Scientist: The target is an OmpR/PhoB-type domain-containing protein from Bacillota, possibly just one domain of it: MRSGPFRLSSAERRLWKDGAEIVLTPTEWTLVKLLIEREGEGLSRDDILDAVWGRHYVGDLKIVDVNIRRIRQKLERNPSDPRHIETLWGYGYRWKRSDEQ

The starting design is an 86-residue minibinder: MSLEEMKRKLDELLEELMEKAKDNPEIYRLAEELREALRAGASLDELWSKVDYLGYAVILYGSKDLKRIMALIWKVFIDIYEAEEQ

Structure prediction before any mutation:
């Protein structure tokens, strides 16, 4: 699976950017896979929580925000000005389309 | 709650998780590794990595009791991260 400079392998559960591997934890990889699969689509924090932590998870939605922050640190050139993972204020997150990156 | 109090709370939750995971060797081992790292003073990045592996196993294989405790463990880590941002 590809999105711009990124290649994602579900079989290996790995991610590369411009040919260099980005080491992700299992949860981080699952979250990135979800975002790339739904490229261009805005996902609410609740949507992300249900998809990654499961429908019966009753914990704090902030776990999504912490994980996004950690993912940005690993794959964004400047995590404070992200080019791949967009914040949709008051809603959730979106993986930007390849032509917008 | 101070960072040290949060770490003590985490240690208590991991003890409870391990007690409930006696019949789940992978979850027990991952919880034990996180607890050992916590007691050894591992960095927050290392601890987060270990909690993520534990949480993933609990999501896939954990009982409802294990999932409930895991949610509390995640809450402690969230509080630690918020404290460090400030």
């Amino acid at each position: 699976m590809r999105s711009g400079p990124f290649r994602l392998s579900s079989a290996e559960r790995r991610l590369w950017k411009d040919g260099a591997e980005i080491v992700l934890t299992p949860t981080e990889w699952t979250l990135v896979k979800l975002l790339i699969e739904r490229e261009g689509e805005g996902l609410s924090r609740d949507d992300i929580l249900d998809a990654v932590w499961g429908r019966h998870y009753v914990g704090d939605l902030k776990i999504v925000d912490v994980n996004i922050r950690r993912i940005r640190q690993k794959l964004e050139r400047n995590p404070s000005d992200p080019r791949h993972i967009e914040t949709l204020w008051g809603y959730g997150y979106r993986w930007k389309r390849s032509d917008e990156q | 709650m101070s960072l040290e109090e949060m770490k003590r709370k985490l240690d208590e939750l991991l003890e409870e998780l391990m007690e409930k995971a006696k019949d789940n060797p992978e979850i027990y081992r991952l919880a034990e590794e996180l607890r050992e790292a916590l007691r050894a003073g591992a960095s927050l990045d290392e601890l987060w990595s270990k909690v993520d592996y534990l949480g993933y196993a609990v999501i896939l294989y954990g009982s409802k009791d294990l999932k409930r405790i895991m949610a509390l463990i995640w809450k402690v880590f969230i509080d630690i991260y918020e404290a460090e941002e400030q």

How does it sit?

Colleague: It binds through its third and fourth helices in the model. On helix 3, Trp48 lies against the target's Ile63, Val66 and Arg70, Asp45 pairs with Arg70, and Asp52 hydrogen-bonds to Thr25 and Thr27. On helix 4, Trp74, Ile78 and Tyr81 cover a patch including the target's Trp53, Tyr57, Ile63 and Val66. Every structure and effect here is computed by a prediction model, not measured.

Scientist: What does the first trial, p.Trp48Glu, do?

Colleague: It is a far poorer predicted binder. The ring that covers the target's Ile63, Val66 and Arg70 gives way to a small acid, and no reliable binding arrangement emerges. A charge probably suits that largely nonpolar surface badly.

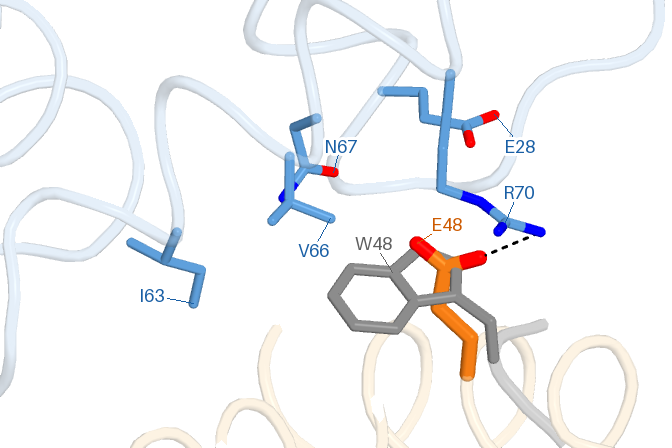
Mutation p.Trp48Glu near the target's Ile63, Val66 and Arg70, with the old side chain gray, the new one orange and target residues blue. Dashes in these pictures mark polar contacts in a single prediction; the description keeps to bonds found in a majority of the models.

Scientist: And p.Trp48Ile + p.Ser49Asn?

Colleague: The pair is predicted to be harmful. Ile48 retains only the contact with the target's Arg70, while Asn49, like serine, just grazes Thr25. Hydrogen bonds from the binder's Asp52 to Thr27 and Tyr81 to Arg70 also disappear. Lost bulk at 48 is a plausible cause, though the mutations aren't separated.

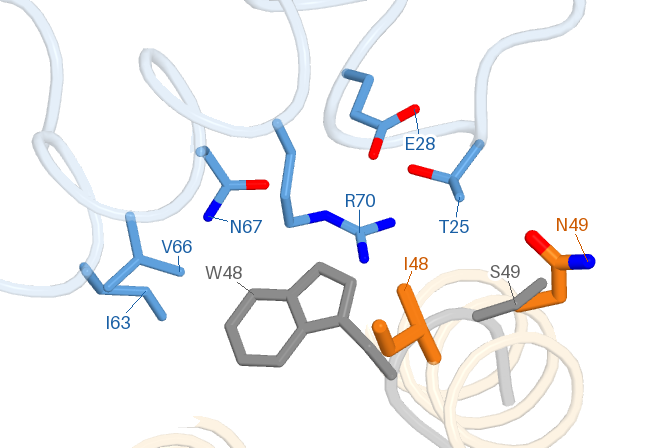
Mutations p.Trp48Ile + p.Ser49Asn with the target's Thr25, Ile63, Val66 and Arg70.

Scientist: What about p.Ala71Gly, on helix 4?

Colleague: That makes a better predicted binder and becomes the best design so far. Both residues only brush the target's Tyr57 and Gly59, so local contacts don't explain it. Elsewhere, the binder's Glu82 gains a salt bridge to Arg69, while Trp48 loses its packing on Ile63 and Glu85 its packing on Arg69.

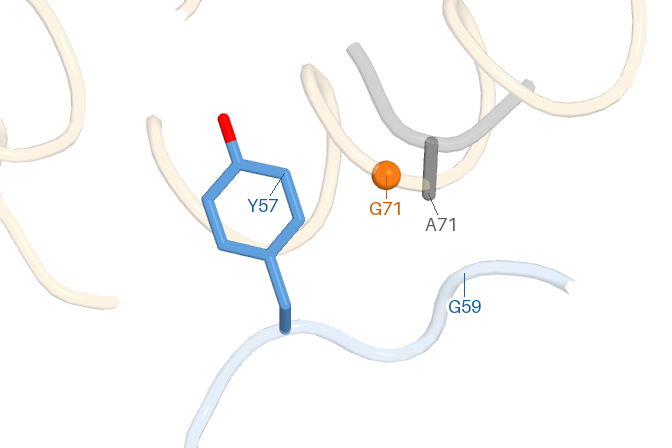
Mutation p.Ala71Gly beside the target's Tyr57 and Gly59.

Scientist: Building on that, p.Glu82Leu + p.Glu85Met?

Colleague: They are predicted to be helpful, and both carry forward. The glutamates' salt bridges to the target's Lys62 and Arg69 go. Instead, Leu82 rests on Val66, Met85 skims Arg69, and the binder's Asp79 takes up Lys62. Covering the valine may be worth more than those charge pairs, but neither mutation can be credited alone.

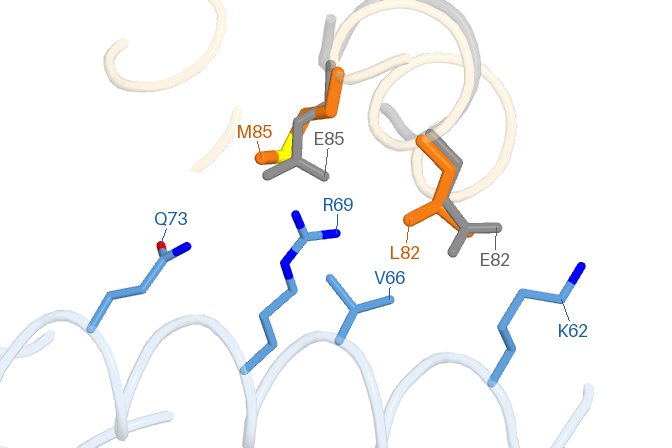
Mutations p.Glu82Leu + p.Glu85Met with the target's Lys62, Val66 and Arg69.

Scientist: How does p.Asp52Arg + p.Lys67Ser fare?

Colleague: It is predicted to be very harmful, and the model finds no convincing placement. In the best design so far, Asp52 hydrogen-bonds to the target's Thr25 and Thr27, including the Thr27 backbone, and Lys67 leans on His56. A long, positive arginine probably cannot replace that compact acceptor, although shortening Lys67 may contribute.

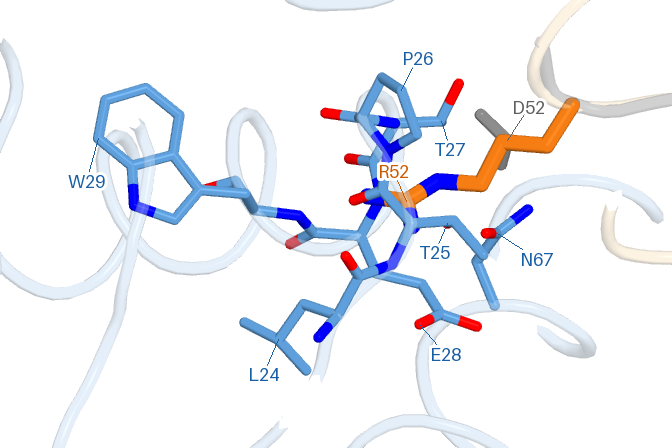
Mutation p.Asp52Arg, laid onto the earlier design's pose, near the target's Thr25, Thr27 and Glu28.

Scientist: And p.Ser49Leu by itself?

Colleague: The prediction is that it's harmless, with no gain, so Ser49 stays. Leucine reaches the target's Thr25 only marginally, just as serine does.

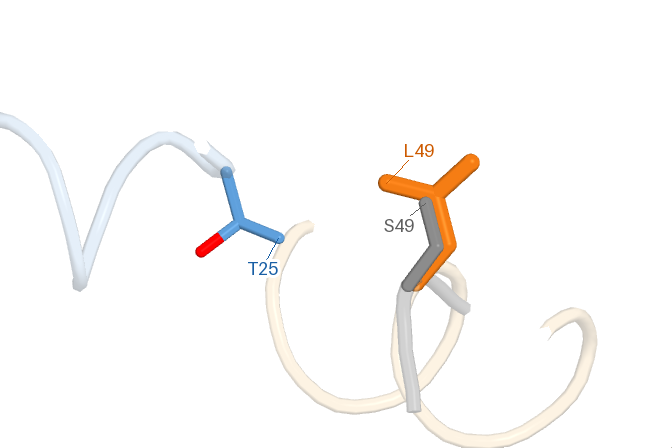
Mutation p.Ser49Leu beside the target's Thr25.

Scientist: What if they come as p.Asp45Glu + p.Ser49Leu?

Colleague: This is a better predicted binder, and it becomes the best design so far. Glu45 keeps the salt bridge to the target's Arg70, and Leu49 still hardly meets Thr25. Since leucine alone makes no difference, the gain probably comes from glutamate, whose extra length may give the bridge better geometry.

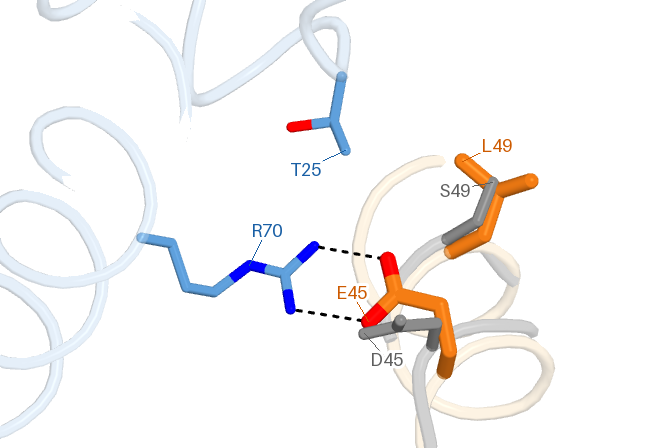
Mutations p.Asp45Glu + p.Ser49Leu with the target's Thr25 and Arg70.

Scientist: From there, p.Leu49Gln + p.Asp79Trp?

Colleague: Predicted binding is about unchanged, and neither is kept. Gln49 lightly touches the target's Thr25 and Arg70. Trp79 gives up the salt bridge to Lys62 and finds no lasting partner, suggesting that this bridge is dispensable.

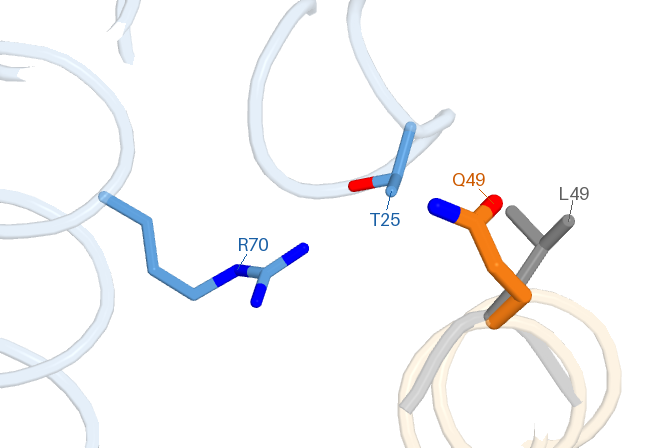
Mutation p.Leu49Gln near the target's Thr25 and Arg70.

Scientist: What does p.Leu49His do?

Colleague: It is predicted to be harmless but no improvement, so Leu49 remains. Histidine makes fuller contact with the target's Thr25, yet this position seems to contribute little.

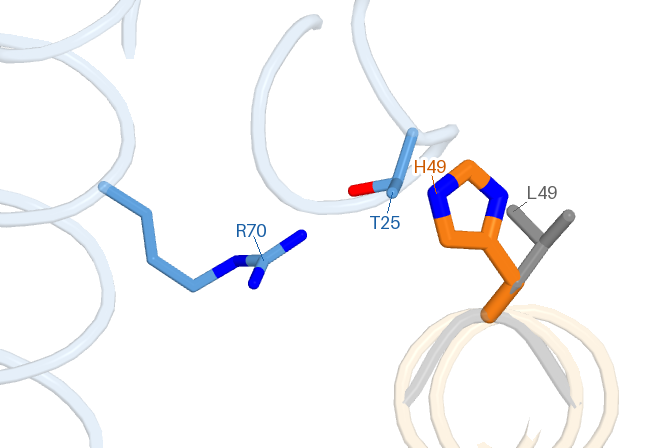
Mutation p.Leu49His near the target's Thr25 and Arg70.

Scientist: And p.Arg68Tyr, on helix 4?

Colleague: It comes out neutral in the prediction and isn't adopted. Arginine skirts the target's His56 and Val58, whereas tyrosine settles against Val58. Extra packing on this loop apparently adds little.

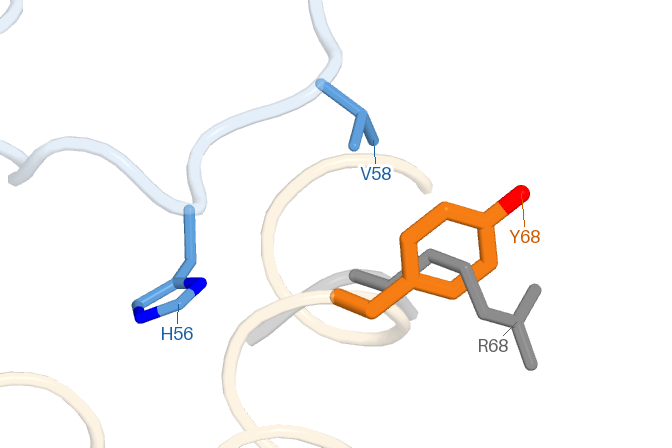
Mutation p.Arg68Tyr beside the target's His56 and Val58.

Scientist: How about p.Tyr56Ala + p.Ile59Pro?

Colleague: Together they give a poorer predicted binder. Tyr56 hydrogen-bonds to the target's Arg13 and lies against Arg13 and Pro26, while alanine scarcely reaches Pro26. Pro59 loses isoleucine's faint contact with Val52 and Trp53, and proline may distort helix 3. Either mutation could be responsible.

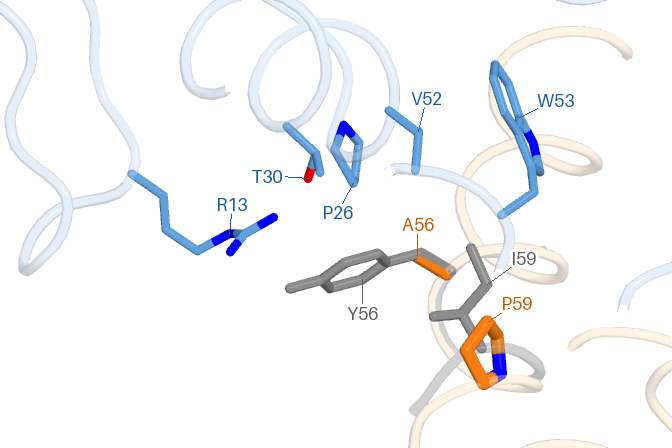
Mutations p.Tyr56Ala + p.Ile59Pro with the target's Arg13, Pro26, Val52 and Trp53.

Scientist: And p.Tyr56Thr + p.Leu66Glu?

Colleague: These are predicted to be harmless, though not carried forward. Thr56 loses the target's Arg13 but stays against Pro26, and binder position 66 has no consistent contact either way. So the Arg13 bond looks optional, and the previous loss may reflect uncovering Pro26 or introducing proline.

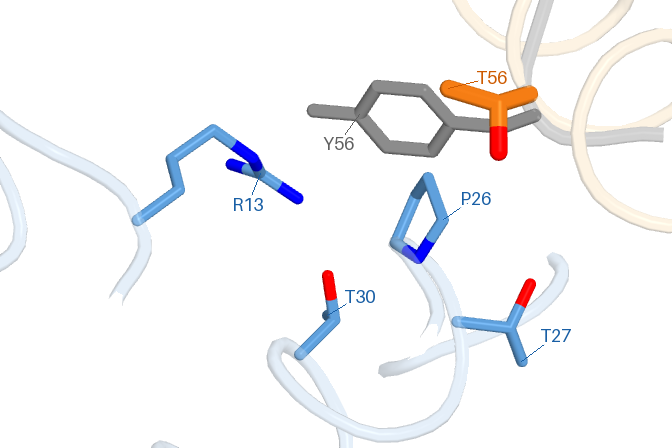
Mutation p.Tyr56Thr near the target's Arg13 and Pro26.

Scientist: What happens with p.Trp74Met + p.Met85Lys?

Colleague: The combination is predicted to be harmful. Met74 keeps tryptophan's partners, the target's Tyr57 and Ile63, and adds Trp53, while Lys85 loses a slight contact with Arg69. The contacts don't settle the cause. A flexible methionine may fill the space less well than a ring, or lysine may be repelled by Arg69.

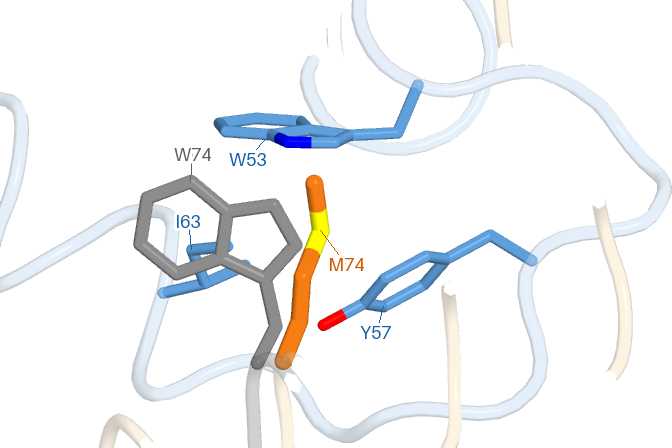
Mutation p.Trp74Met with the target's Trp53, Tyr57 and Ile63.

Scientist: And p.Gly71Tyr + p.Ile78Tyr?

Colleague: The predicted effect is neutral, so the best design so far stands. Tyr71 now lies against the target's His56 and Tyr57. Tyr78 keeps Ile63, leaves Val66, meets Tyr57 and hydrogen-bonds to Trp53. However, the binder's Lys64 and Lys67 lose His56, and Trp74 loses Ile63, so gains and losses may cancel.

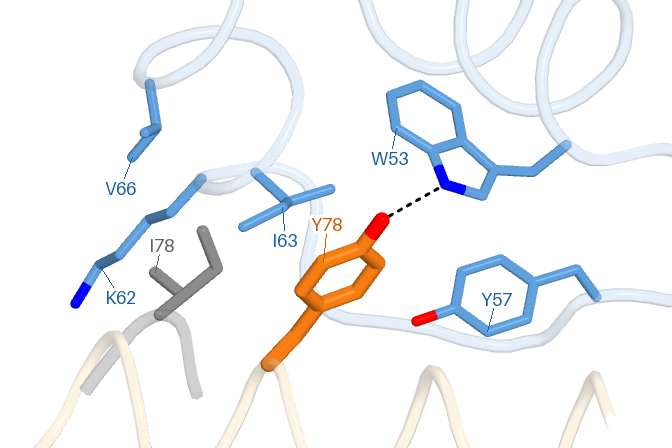
Mutation p.Ile78Tyr with the target's Trp53, Tyr57, Ile63 and Val66.

Scientist: What about p.Trp48Glu + p.Arg68Ile?

Colleague: That is a much poorer predicted binder. Glu48 forms a salt bridge with the target's Arg70 but loses tryptophan's packing on Val66 and Asn67, and the binder's Glu45 and Tyr81 lose their bonds to Arg70. Ile68 only brushes His56. Given the first trial, Glu48 is the likely cause.

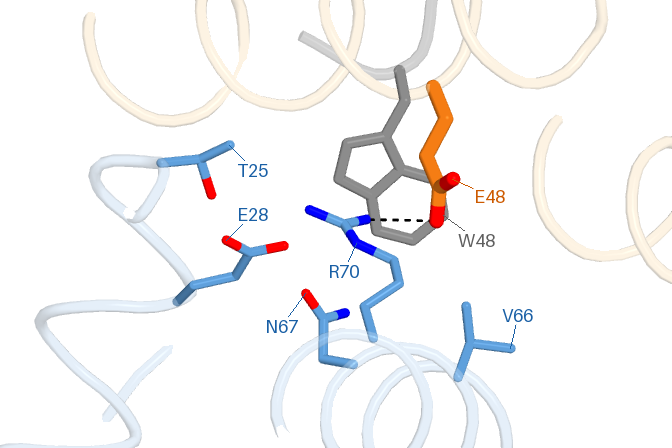
Mutation p.Trp48Glu near the target's Val66, Asn67 and Arg70.

Scientist: And p.Tyr81Asp?

Colleague: It is predicted to be harmful. Aspartate still touches the target's Val66 and replaces tyrosine's hydrogen bond to Arg70 with salt bridges to Arg69 and Arg70. Elsewhere, the binder's Trp48 loses packing on Asn67, Tyr56 on Arg13 and Lys64 on His56. The ring may help seat the binder in a way charge cannot.

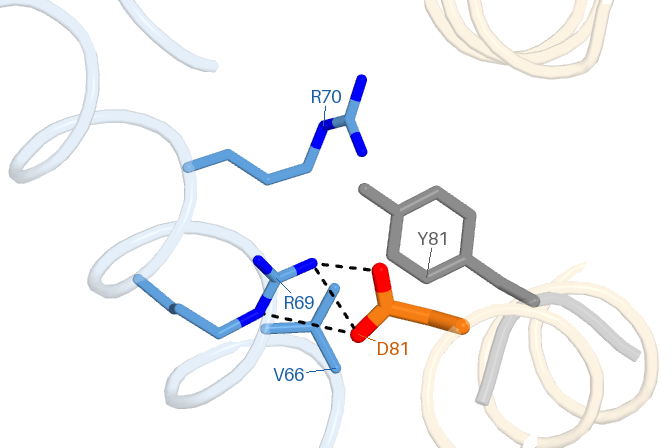
Mutation p.Tyr81Asp with the target's Val66, Arg69 and Arg70.

Scientist: Which design is best overall?

Colleague: The one carrying p.Asp45Glu + p.Ser49Leu + p.Ala71Gly + p.Glu82Leu + p.Glu85Met. It is a far better predicted binder than the start, with a confidently modelled interface: MSLEEMKRKLDELLEELMEKAKDNPEIYRLAEELREALRAGASLEELWLKVDYLGYAVILYGSKDLKRIMGLIWKVFIDIYLAEMQ

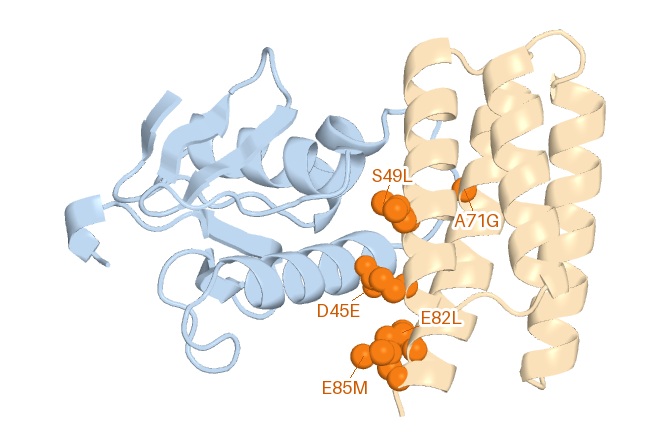
The whole final complex, with the target pale blue, the binder pale orange and side chains that differ from the start as orange spheres.

Scientist: So what does this target want from a binder?

Colleague: The predictions favor large aromatic and nonpolar side chains over its Tyr57, Ile63 and Val66, supplied here by Trp48, Trp74, Ile78, Tyr81 and Leu82. Trp48 and Tyr81 have the clearest support. Around these, they favor Glu45 pairing with the target's Arg70, a small hydrogen-bond acceptor like Asp52 at Thr25 and Thr27, and a residue at 56 that covers Pro26. Glycine beats alanine at binder position 71, while 49 and 68 appear tolerant.

Above all, the predictions argue against trading the rings at 48 and 81 for acids, even when new salt bridges form. Arginine at 52, proline at 59, methionine at 74 and lysine at 85 also deserve caution, though each appears only alongside another mutation.